# Editing a minibinder against a tRNA_anti-like protein

The target is tRNA_anti-like, from a Saprospiraceae bacterium, possibly just one domain of the protein.

Target sequence: MKKYYLGISLIIFCIAGFYVYSTYNKPHKNLLNQKAEFVVKPDEWILEFDTDEVKALNKYLNKIVEVEATLLDVQTIENKTLWTLKTGSELVNIQCEMDPRFIKDAMKHAKKGERVRIQGLCSGKLMDIVLSQVVCLN

Starting binder: HHSGGGLREEIREIIREIIEIIETIIEILDKIIEILKEMADRIKEIAERTKDKEEKERLEQIRERIVDIRIVLVFIENNLKRILKVLKRLL

This is the structural model for those sequences.
Amino acid sequence: MKKYYLGISLIIFCIAGFYVYSTYNKPHKNLLNQKAEFVVKPDEWILEFDTDEVKALNKYLNKIVEVEATLLDVQTIENKTLWTLKTGSELVNIQCEMDPRFIKDAMKHAKKGERVRIQGLCSGKLMDIVLSQVVCLN
Amino acid sequence: HHSGGGLREEIREIIREIIEIIETIIEILDKIIEILKEMADRIKEIAERTKDKEEKERLEQIRERIVDIRIVLVFIENNLKRILKVLKRLL
Repeated sequence: MKKYYLGISLIIFCIAGFYVYSTYNKPHKNLLNQKAEFVVKPDEWILEFDTDEVKALNKYLNKIVEVEATLLDVQTIENKTLWTLKTGSELVNIQCEMDPRFIKDAMKHAKKGERVRIQGLCSGKLMDIVLSQVVCLN
Repeated sequence: HHSGGGLREEIREIIREIIEIIETIIEILDKIIEILKEMADRIKEIAERTKDKEEKERLEQIRERIVDIRIVLVFIENNLKRILKVLKRLL
């Protein structure tokens, strides 16, 4: 047995827990009826983070962001649906935690390879950009 | 080519070591994700048997936080799998 599995596991758990604590503990909102504070294009958005990650986080964290991009994948974990949106990067996507209150309407547009227009709260960027409470706008 | 071949093979060995580290991290993530699923399932079972509405709600909130952590770990794992695919193409 590798001696370091417990230590590495604890570090990963602490990092994920700290990330969840700092990015997901926000008031729930009905984003379907709110205007986005920012409308971004995926490639330009990634470039902002690549240029100055701290500045981009300060600008976008906990803000409503609208983006239109190609839907790559739909995944379900428990009762939560996750959408993965394509960017111009092979390494970085936009990960969306869909708002379960509006998931039925969103799933009408969930065809892989099609463009979707969504908005959500920016929870931050670890490697992918993460949006939460995401609703589909069309 | 002897000097070029030697350096290129050294770079490939570094890439192989990085791949092995990433594969190990993915294995650990799979285990942590499964443990969190089991914890969430246990909390759900306890909440179903709980009659006090405030305690039931508190248990459901704890379960939701655990599911949130699982989702973040899945995001990290997916990113690592993409990096792994790119690195393997460099070999």

All structures and binding effects here are predictions from modelled interfaces, not measurements.

## Methionine in place of Arg82, glutamate in place of Arg89

Would these binder edits be preferred over the template, meaning the best design so far, for engaging the target? No, the template is predicted to bind better.

Both arginines lie on the binder's second helix and face target loops. Arg82 forms a salt bridge with the target's Asp128 and a hydrogen bond to its Leu91 backbone, while Arg89 pairs with its Glu90. The candidate cannot be placed reliably, but methionine can supply neither of Arg82's bonds, and glutamate could repel the target's Glu90.

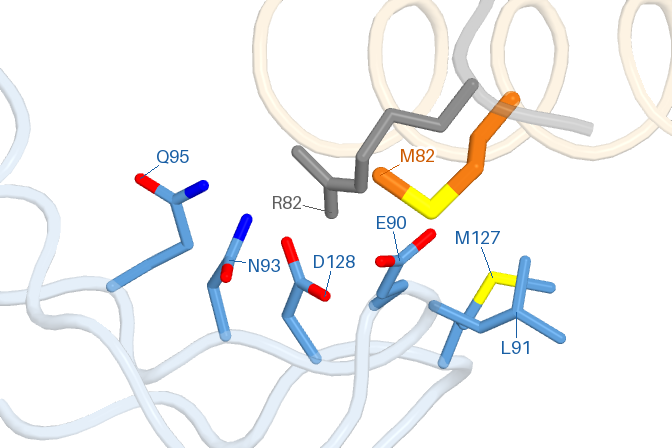
Methionine in place of Arg82 near the target's Leu91 and Asp128, with the old side chain gray, the new one orange and target residues blue. The close-ups each come from a single predicted structure, whose polar contacts are dashed; the description keeps to bonds found in a majority of the models.

## Phenylalanine in place of Lys31, histidine in place of Arg63

Is this pair favourable or unfavourable for binding? Neither; it looks neutral in the prediction, and the template stays.

Lys31, on the first helix, only grazes the target's Tyr5, and phenylalanine finds no lasting partner. On the second helix, histidine brushes the target's Glu78 much as Arg63 does. Such marginal contacts probably leave little to lose.

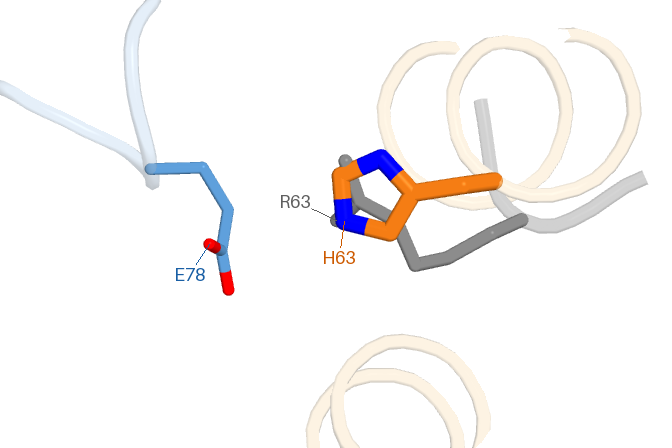
Histidine in place of Arg63, beside the target's Glu78.

## Asparagine in place of Ile32, glutamate in place of Asp68, tryptophan in place of Phe75

Is it true that these edits change binding very little? It is false; predicted binding improves, and this candidate becomes the template.

On the first helix, Ile32 rests against the target's Ser9 and Ile12, whereas asparagine hydrogen-bonds to that serine and reaches the target's Phe13. On the second, Glu68 lies against the target's Val20, and the binder's Glu64 takes over Asp68's salt bridge to the target's Lys80.

Tryptophan keeps Phe75's contacts with the target's Gln95 and Val130, trades its Leu82 for its Tyr19, and adds a hydrogen bond to Gln95. Unlike phenylalanine, it has a ring NH to donate, though any of the three edits could drive the gain.

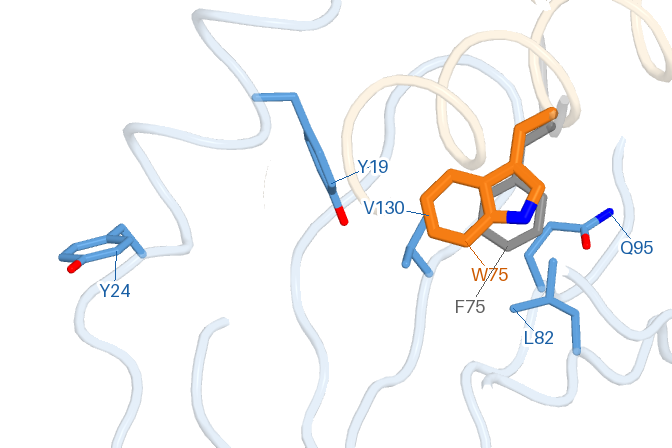
Tryptophan in place of Phe75, among the target's Tyr19, Leu82, Gln95 and Val130.

## Aspartate in place of Glu64, glutamine in place of Val74

Would this candidate engage the target better than the template? No; neither is predicted to bind better, so the template stands.

Both second-helix positions keep their roles. The shorter acid still pairs with the target's Lys80, and glutamine leans on the target's Ile77 as valine does, suggesting that this contact tolerates a polar side chain.

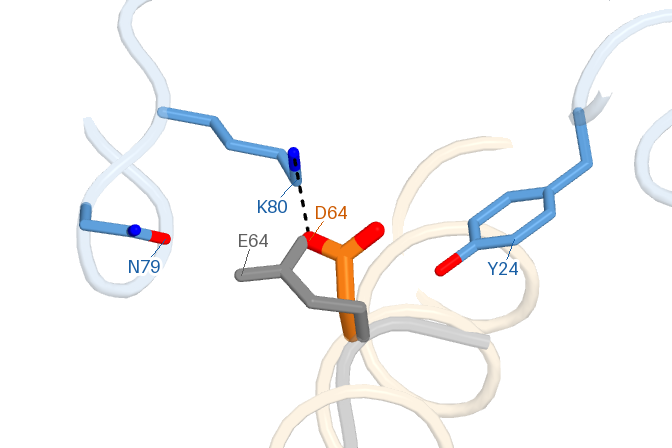
Aspartate in place of Glu64, near the target's Lys80.

## Isoleucine in place of Glu27, proline in place of Lys31, alanine in place of Glu64, isoleucine in place of Val67

Do these edits favour or disfavour binding? They are predicted to be strongly unfavourable and are dropped.

Glu27 and Lys31 merely skim the target's Tyr5, but Glu64 pairs with its Lys80, and Val67 sits against its Glu78 and Lys80. No dependable complex emerges. Proline, which lacks a backbone NH, may disrupt the first helix, and alanine cannot form a salt bridge.

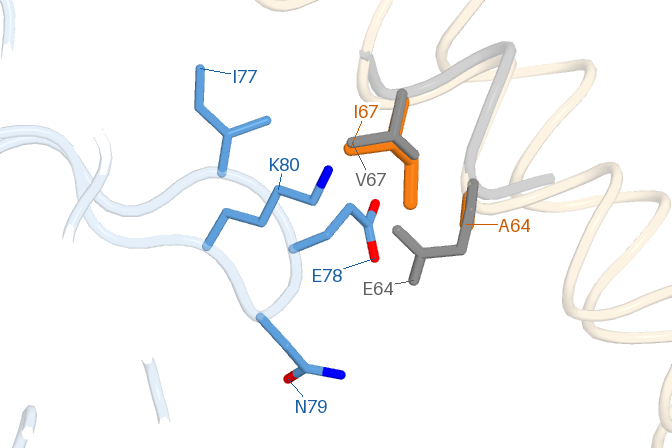
Isoleucine in place of Val67 and alanine in place of Glu64, near the target's Glu78 and Lys80.

## Tryptophan in place of Glu64, histidine in place of Arg70

Is binding nearly unchanged by this pair? No; it deteriorates in the prediction, and the template is kept.

Glu64 and Arg70 meet opposite charges on the target, Lys80 and Glu78 respectively, and Arg70 also covers the target's Ile77. The candidate's placement is uncertain, but uncharged tryptophan and mostly neutral histidine would be poor substitutes in those salt bridges.

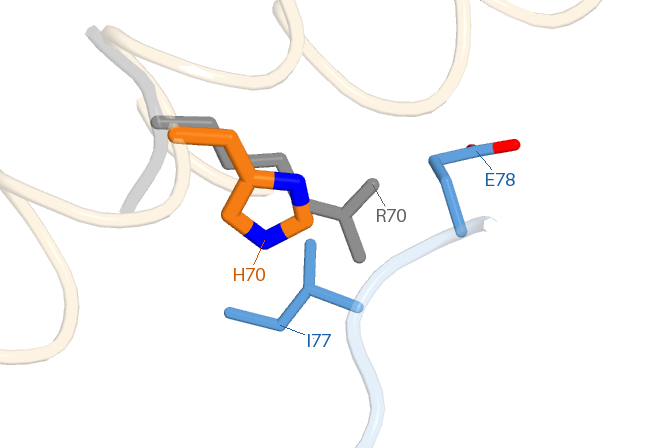
Histidine in place of Arg70, beside the target's Ile77 and Glu78.

## Histidine in place of Trp75, histidine in place of Arg82

Would the double histidine candidate be preferred? No, the template has the better predicted binding.

The new contacts cannot be modelled with confidence. Histidine offers less surface than Trp75 spreads over the target's Tyr19, Gln95 and Val130. It also lacks the reach and steady charge that Arg82 brings to the target's Asp128. Either shortfall could matter.

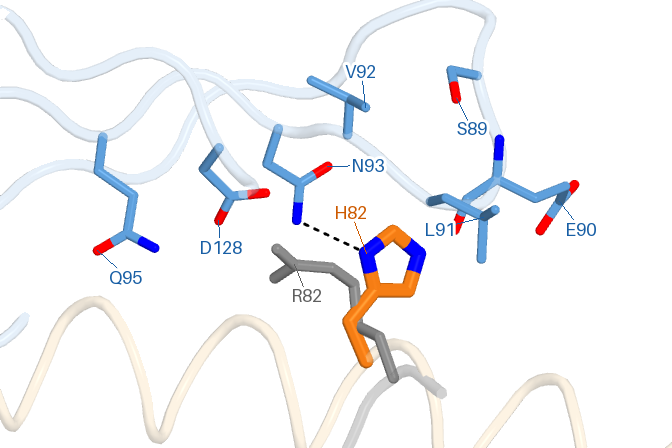
Histidine in place of Arg82, near the target's Leu91, Asn93 and Asp128.

## Lysine in place of Arg65, valine in place of Ile69

Do these edits help or hinder binding? Neither, by the prediction, so the template carries on.

Both second-helix positions face the target's helix. Lysine gives up Arg65's contact with the target's Tyr24, while valine preserves Ile69's contact with its Phe13. At this stage, the tyrosine contact and isoleucine's extra carbon seem dispensable.

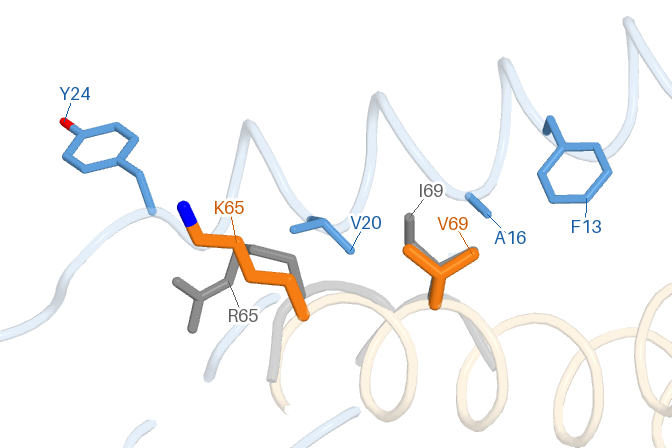
Valine in place of Ile69 and lysine in place of Arg65, facing the target's Phe13, Val20 and Tyr24.

## Leucine in place of Lys31, isoleucine in place of Glu64

Is it fair to say that binding hardly changes? No; predicted binding falls sharply, and both edits are discarded.

The model finds no convincing arrangement of the two proteins. Lys31 has little contact with the target and has already accepted phenylalanine, so suspicion falls on position 64, where isoleucine cannot pair with the target's Lys80. The pair leaves that unproven.

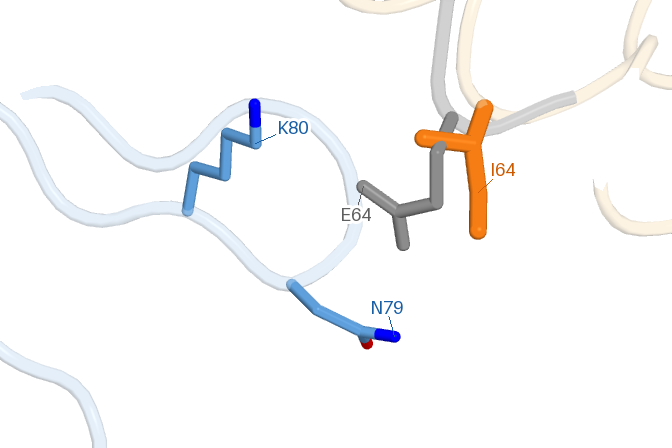
Isoleucine in place of Glu64, near the target's Lys80.

## Glutamate in place of Ile21, methionine in place of Ile69

Would this candidate be chosen over the template? Yes, it is predicted to bind better, and both edits carry forward.

Position 21, on the first helix, has no steady target contact with either side chain. Methionine keeps Ile69's contact with the target's Phe13 and also reaches its Val20. A long, flexible chain plausibly fits this hydrophobic helix face better, although an indirect contribution from Glu21 remains possible.

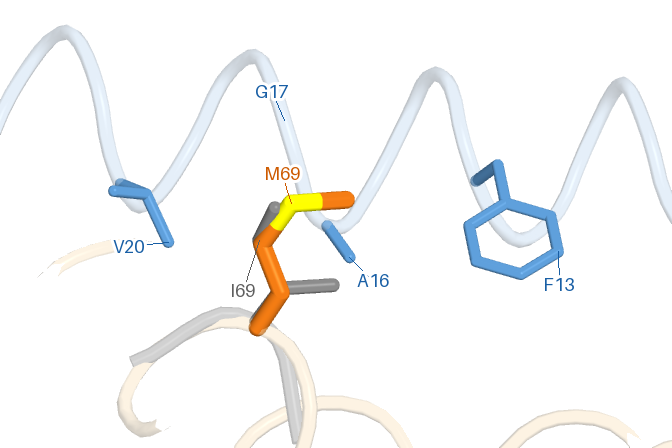
Methionine in place of Ile69, along the target's Phe13, Ala16, Gly17 and Val20.

## Valine in place of Ile28, leucine in place of Met69, proline in place of Ile71

Is this trio favourable or unfavourable? It is computed to be very unfavourable and is set aside.

All three original residues make close contacts: Ile28 with the target's Tyr5 and Ser9, Met69 with its Phe13 and Val20, and Ile71 with its Ile77, Lys80 and Leu82. The candidate has no trustworthy placement. Proline may distort the second helix, and the other edits shorten useful side chains.

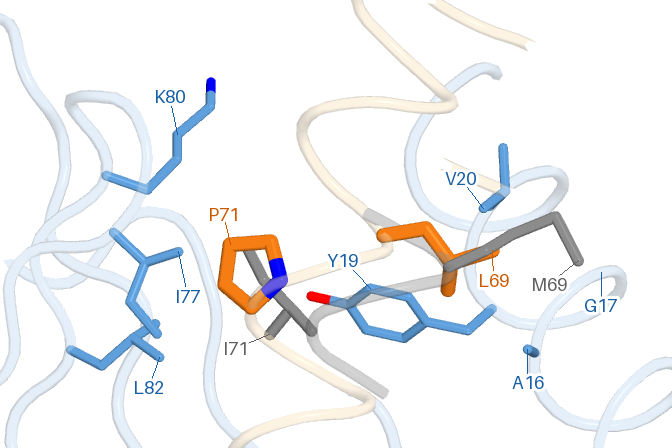
Leucine in place of Met69 and proline in place of Ile71, near the target's Val20, Ile77, Lys80 and Leu82.

## Aspartate in place of Glu21, valine in place of Arg65, lysine in place of Trp75

Is it true that these edits make little difference? It is false; modelled binding weakens, and the template remains.

Position 21 stays out of contact. In this template, Arg65 lies across the target's Val20 and Tyr24 and hydrogen-bonds to the tyrosine, whereas valine only brushes Val20. Lys75 gains a salt bridge with the target's Glu97 but loses tryptophan's contacts with its Tyr19 and Val130 and the hydrogen bond to its Gln95. The new charge pair apparently cannot repay the combined losses.

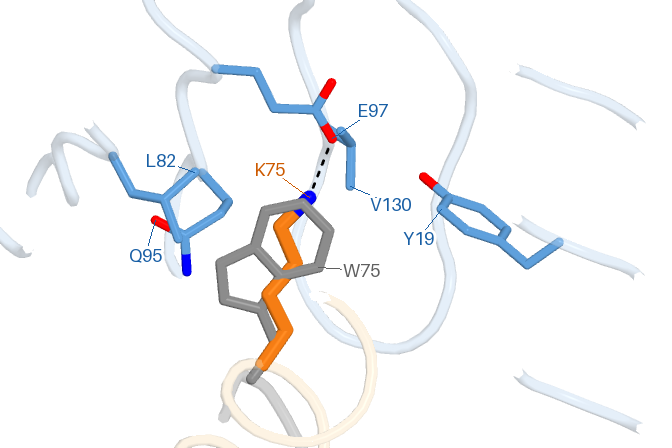
Lysine in place of Trp75, among the target's Tyr19, Gln95, Glu97 and Val130.

## Histidine in place of Arg70, glutamine in place of Arg82

Would this candidate be the preferred partner for the target? No, the prediction favours keeping the template.

Histidine still touches the target's Ile77 but loses the salt bridge to its Glu78. Glutamine only skirts the target's Glu90, Leu91 and Asn93, without Arg82's backbone hydrogen bond or its bridge to the target's Asp128. These acidic loops appear to need long, positively charged partners.

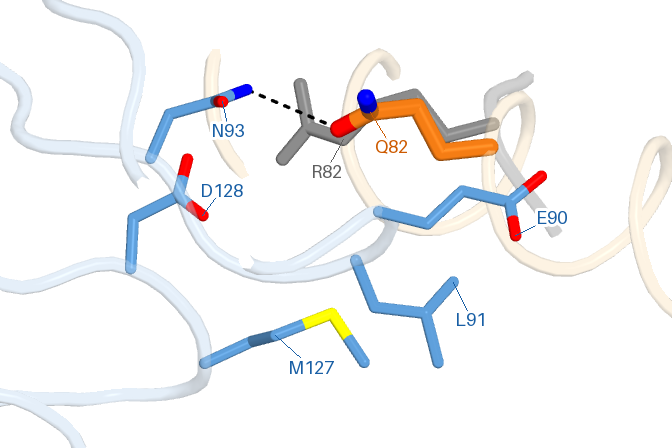
Glutamine in place of Arg82, near the target's Glu90, Leu91, Asn93 and Asp128.

## Glutamine in place of Arg65, methionine in place of Ile83

Are these edits good or bad for binding? They are predicted to be favourable, and the candidate takes over as template.

Glutamine retains Arg65's packing against the target's Val20 and Tyr24, without the hydrogen bond. Farther along the second helix, Ile83 touches the target's Met127, while methionine meets its Leu91. The binder's Ile76 now reaches that Met127, and its Asn79 hydrogen-bonds to the target's Asp128 and Leu91 backbone. A closer fit against these loops may explain the gain.

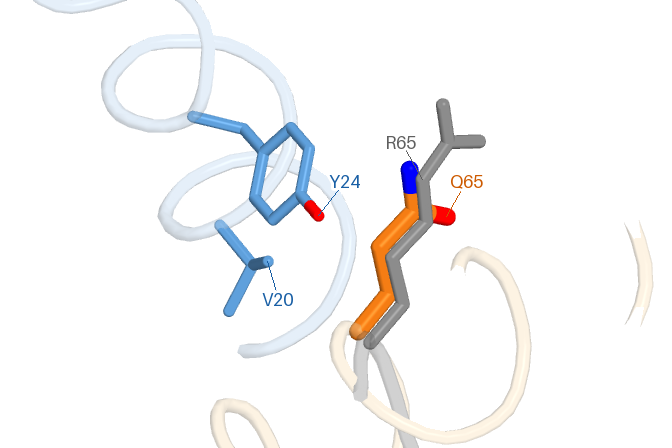
Glutamine in place of Arg65, beside the target's Val20 and Tyr24.

## Phenylalanine in place of Ile28, tryptophan in place of Val72, leucine in place of Val74, tyrosine in place of Arg82

Does binding stay much the same? No; it is predicted to deteriorate greatly, so none of these edits is kept.

Ile28 fits against the target's Tyr5, Ile8 and Ser9, Val72 against its Ala16, Tyr19 and Leu126, and Val74 against its Ile77. No reliable structure of the complex results. Larger side chains may crowd these sites, and tyrosine lacks Arg82's charge for the target's Asp128.

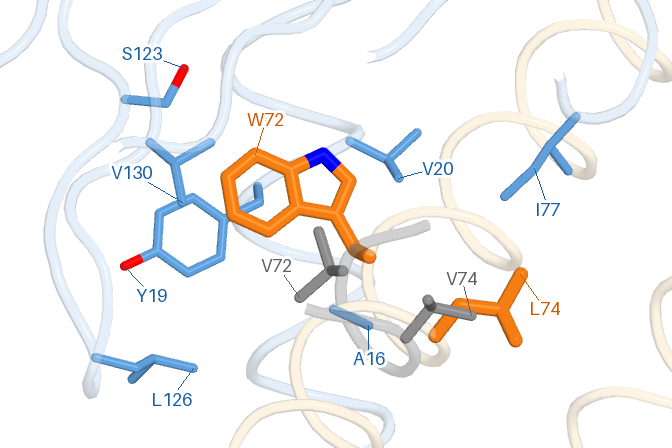
Tryptophan in place of Val72 and leucine in place of Val74, near the target's Ala16, Tyr19, Ile77 and Leu126.

## Alanine in place of Lys31, glutamine in place of Arg82, isoleucine in place of Val86

Would this candidate displace the template? No, the template is expected to bind far better.

Alanine loses the contact Lys31 now makes with the target's Tyr5. Ile86 adds the target's Glu90 to valine's contact with its Leu91. Glutamine hydrogen-bonds to the target's Asn93 but forfeits arginine's bonds to its Leu91 and Asp128. The binder's Ile76 and Leu80 also leave the target's Met127, suggesting that Arg82 helps hold this whole region together.

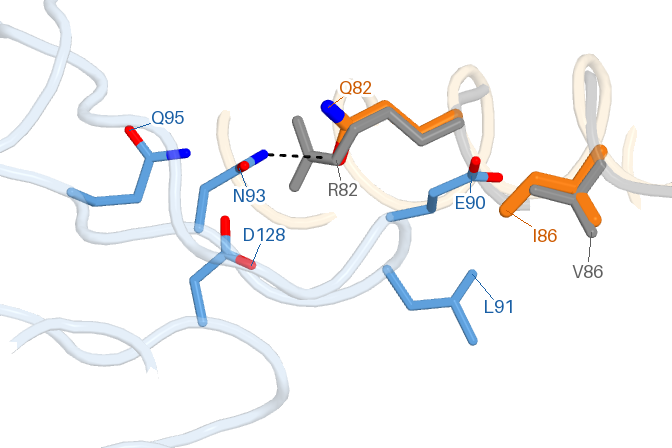
Glutamine in place of Arg82 and isoleucine in place of Val86, near the target's Glu90, Leu91, Asn93 and Asp128.

## Glutamate in place of Asp30, isoleucine in place of Met69

Is this pair favourable or unfavourable? The prediction is unfavourable, and the template is retained.

Neither acid at position 30, on the first helix, holds a target contact. Met69 now runs along the target's Phe13, Ala16, Gly17 and Val20, but isoleucine touches only the outer two. Small alanine and glycine leave a hollow on a helix, which unbranched methionine probably fills better.

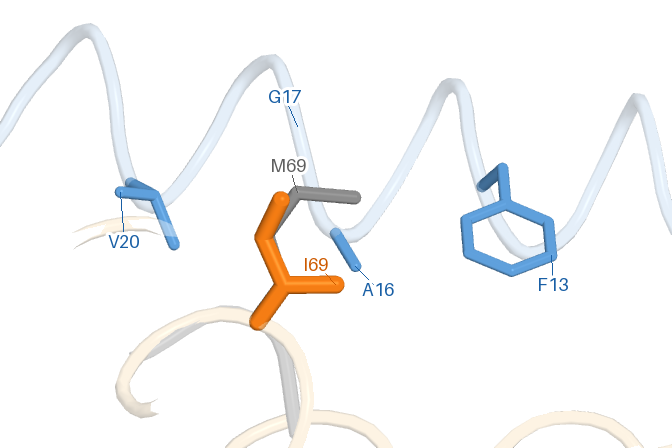
Isoleucine in place of Met69, facing the target's Phe13, Ala16, Gly17 and Val20.

## Serine in place of Gly6, glutamate in place of Thr50, aspartate in place of Glu64, alanine in place of Asn79

Is it true that binding changes very little here? It is false; predicted binding improves, and all four edits enter the template.

Position 6 in the first helix and position 50 in a loop make no steady target contact before or after. Asp64 keeps the salt bridge to the target's Lys80 and adds packing and a hydrogen bond with its Tyr24, although the same edit appeared in an earlier neutral candidate. Ala79 still touches the target's Met127 but sheds both of asparagine's hydrogen bonds. Alanine's preference for helices might compensate; the contacts alone do not settle the cause.

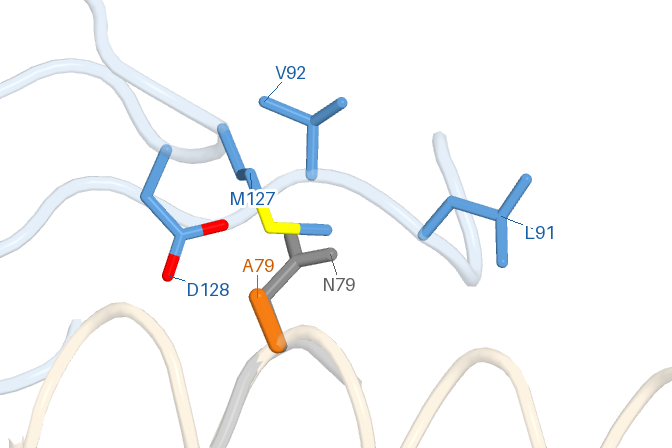
Alanine in place of Asn79, near the target's Leu91, Met127 and Asp128.

## What the target wants from a binder

That last candidate is the best overall, with a confidently modelled interface and much better predicted binding than the start.

Final binder: HHSGGSLREEIREIIREIIEEIETIIEILDKNIEILKEMADRIKEIAEREKDKEEKERLEQIRDQIVEMRIVLVWIENALKRMLKVLKRLL

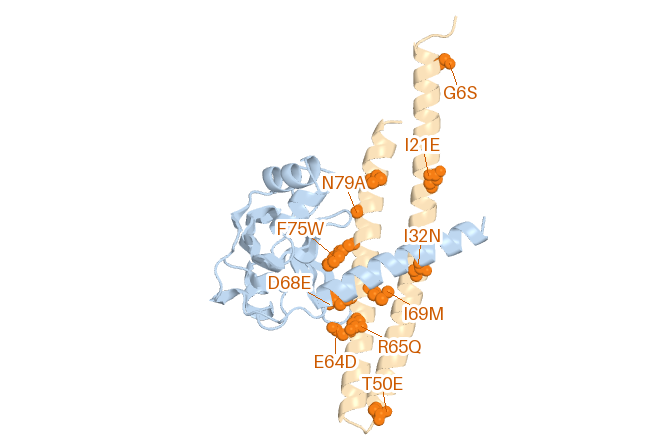
The whole final complex, with the target pale blue, the binder pale orange and side chains that differ from the start as orange spheres.

Along the target's helix, the predictions favour snug hydrophobic packing from the binder's Ile28, Met69 and Val72, with polar partners nearby: Asn32 for the target's Ser9 and Gln65 against its Tyr24. On the target's strands, they favour Ile71 against its Ile77 and Leu82, and a large aromatic hydrogen-bond donor, Trp75, against its Gln95 and Val130.

They also favour matched charges: an acid at binder position 64 for the target's Lys80, and arginines at 70, 82 and 89 for its Glu78, Asp128 and Glu90. Every candidate replacing Arg82 or removing the acid at 64 is predicted to bind worse, though always alongside other edits.

The predictions argue against neutralising those charges, putting proline within either helix, replacing Trp75 with something smaller, returning position 69 to a branched side chain, or crowding positions 28 and 72 with aromatic rings.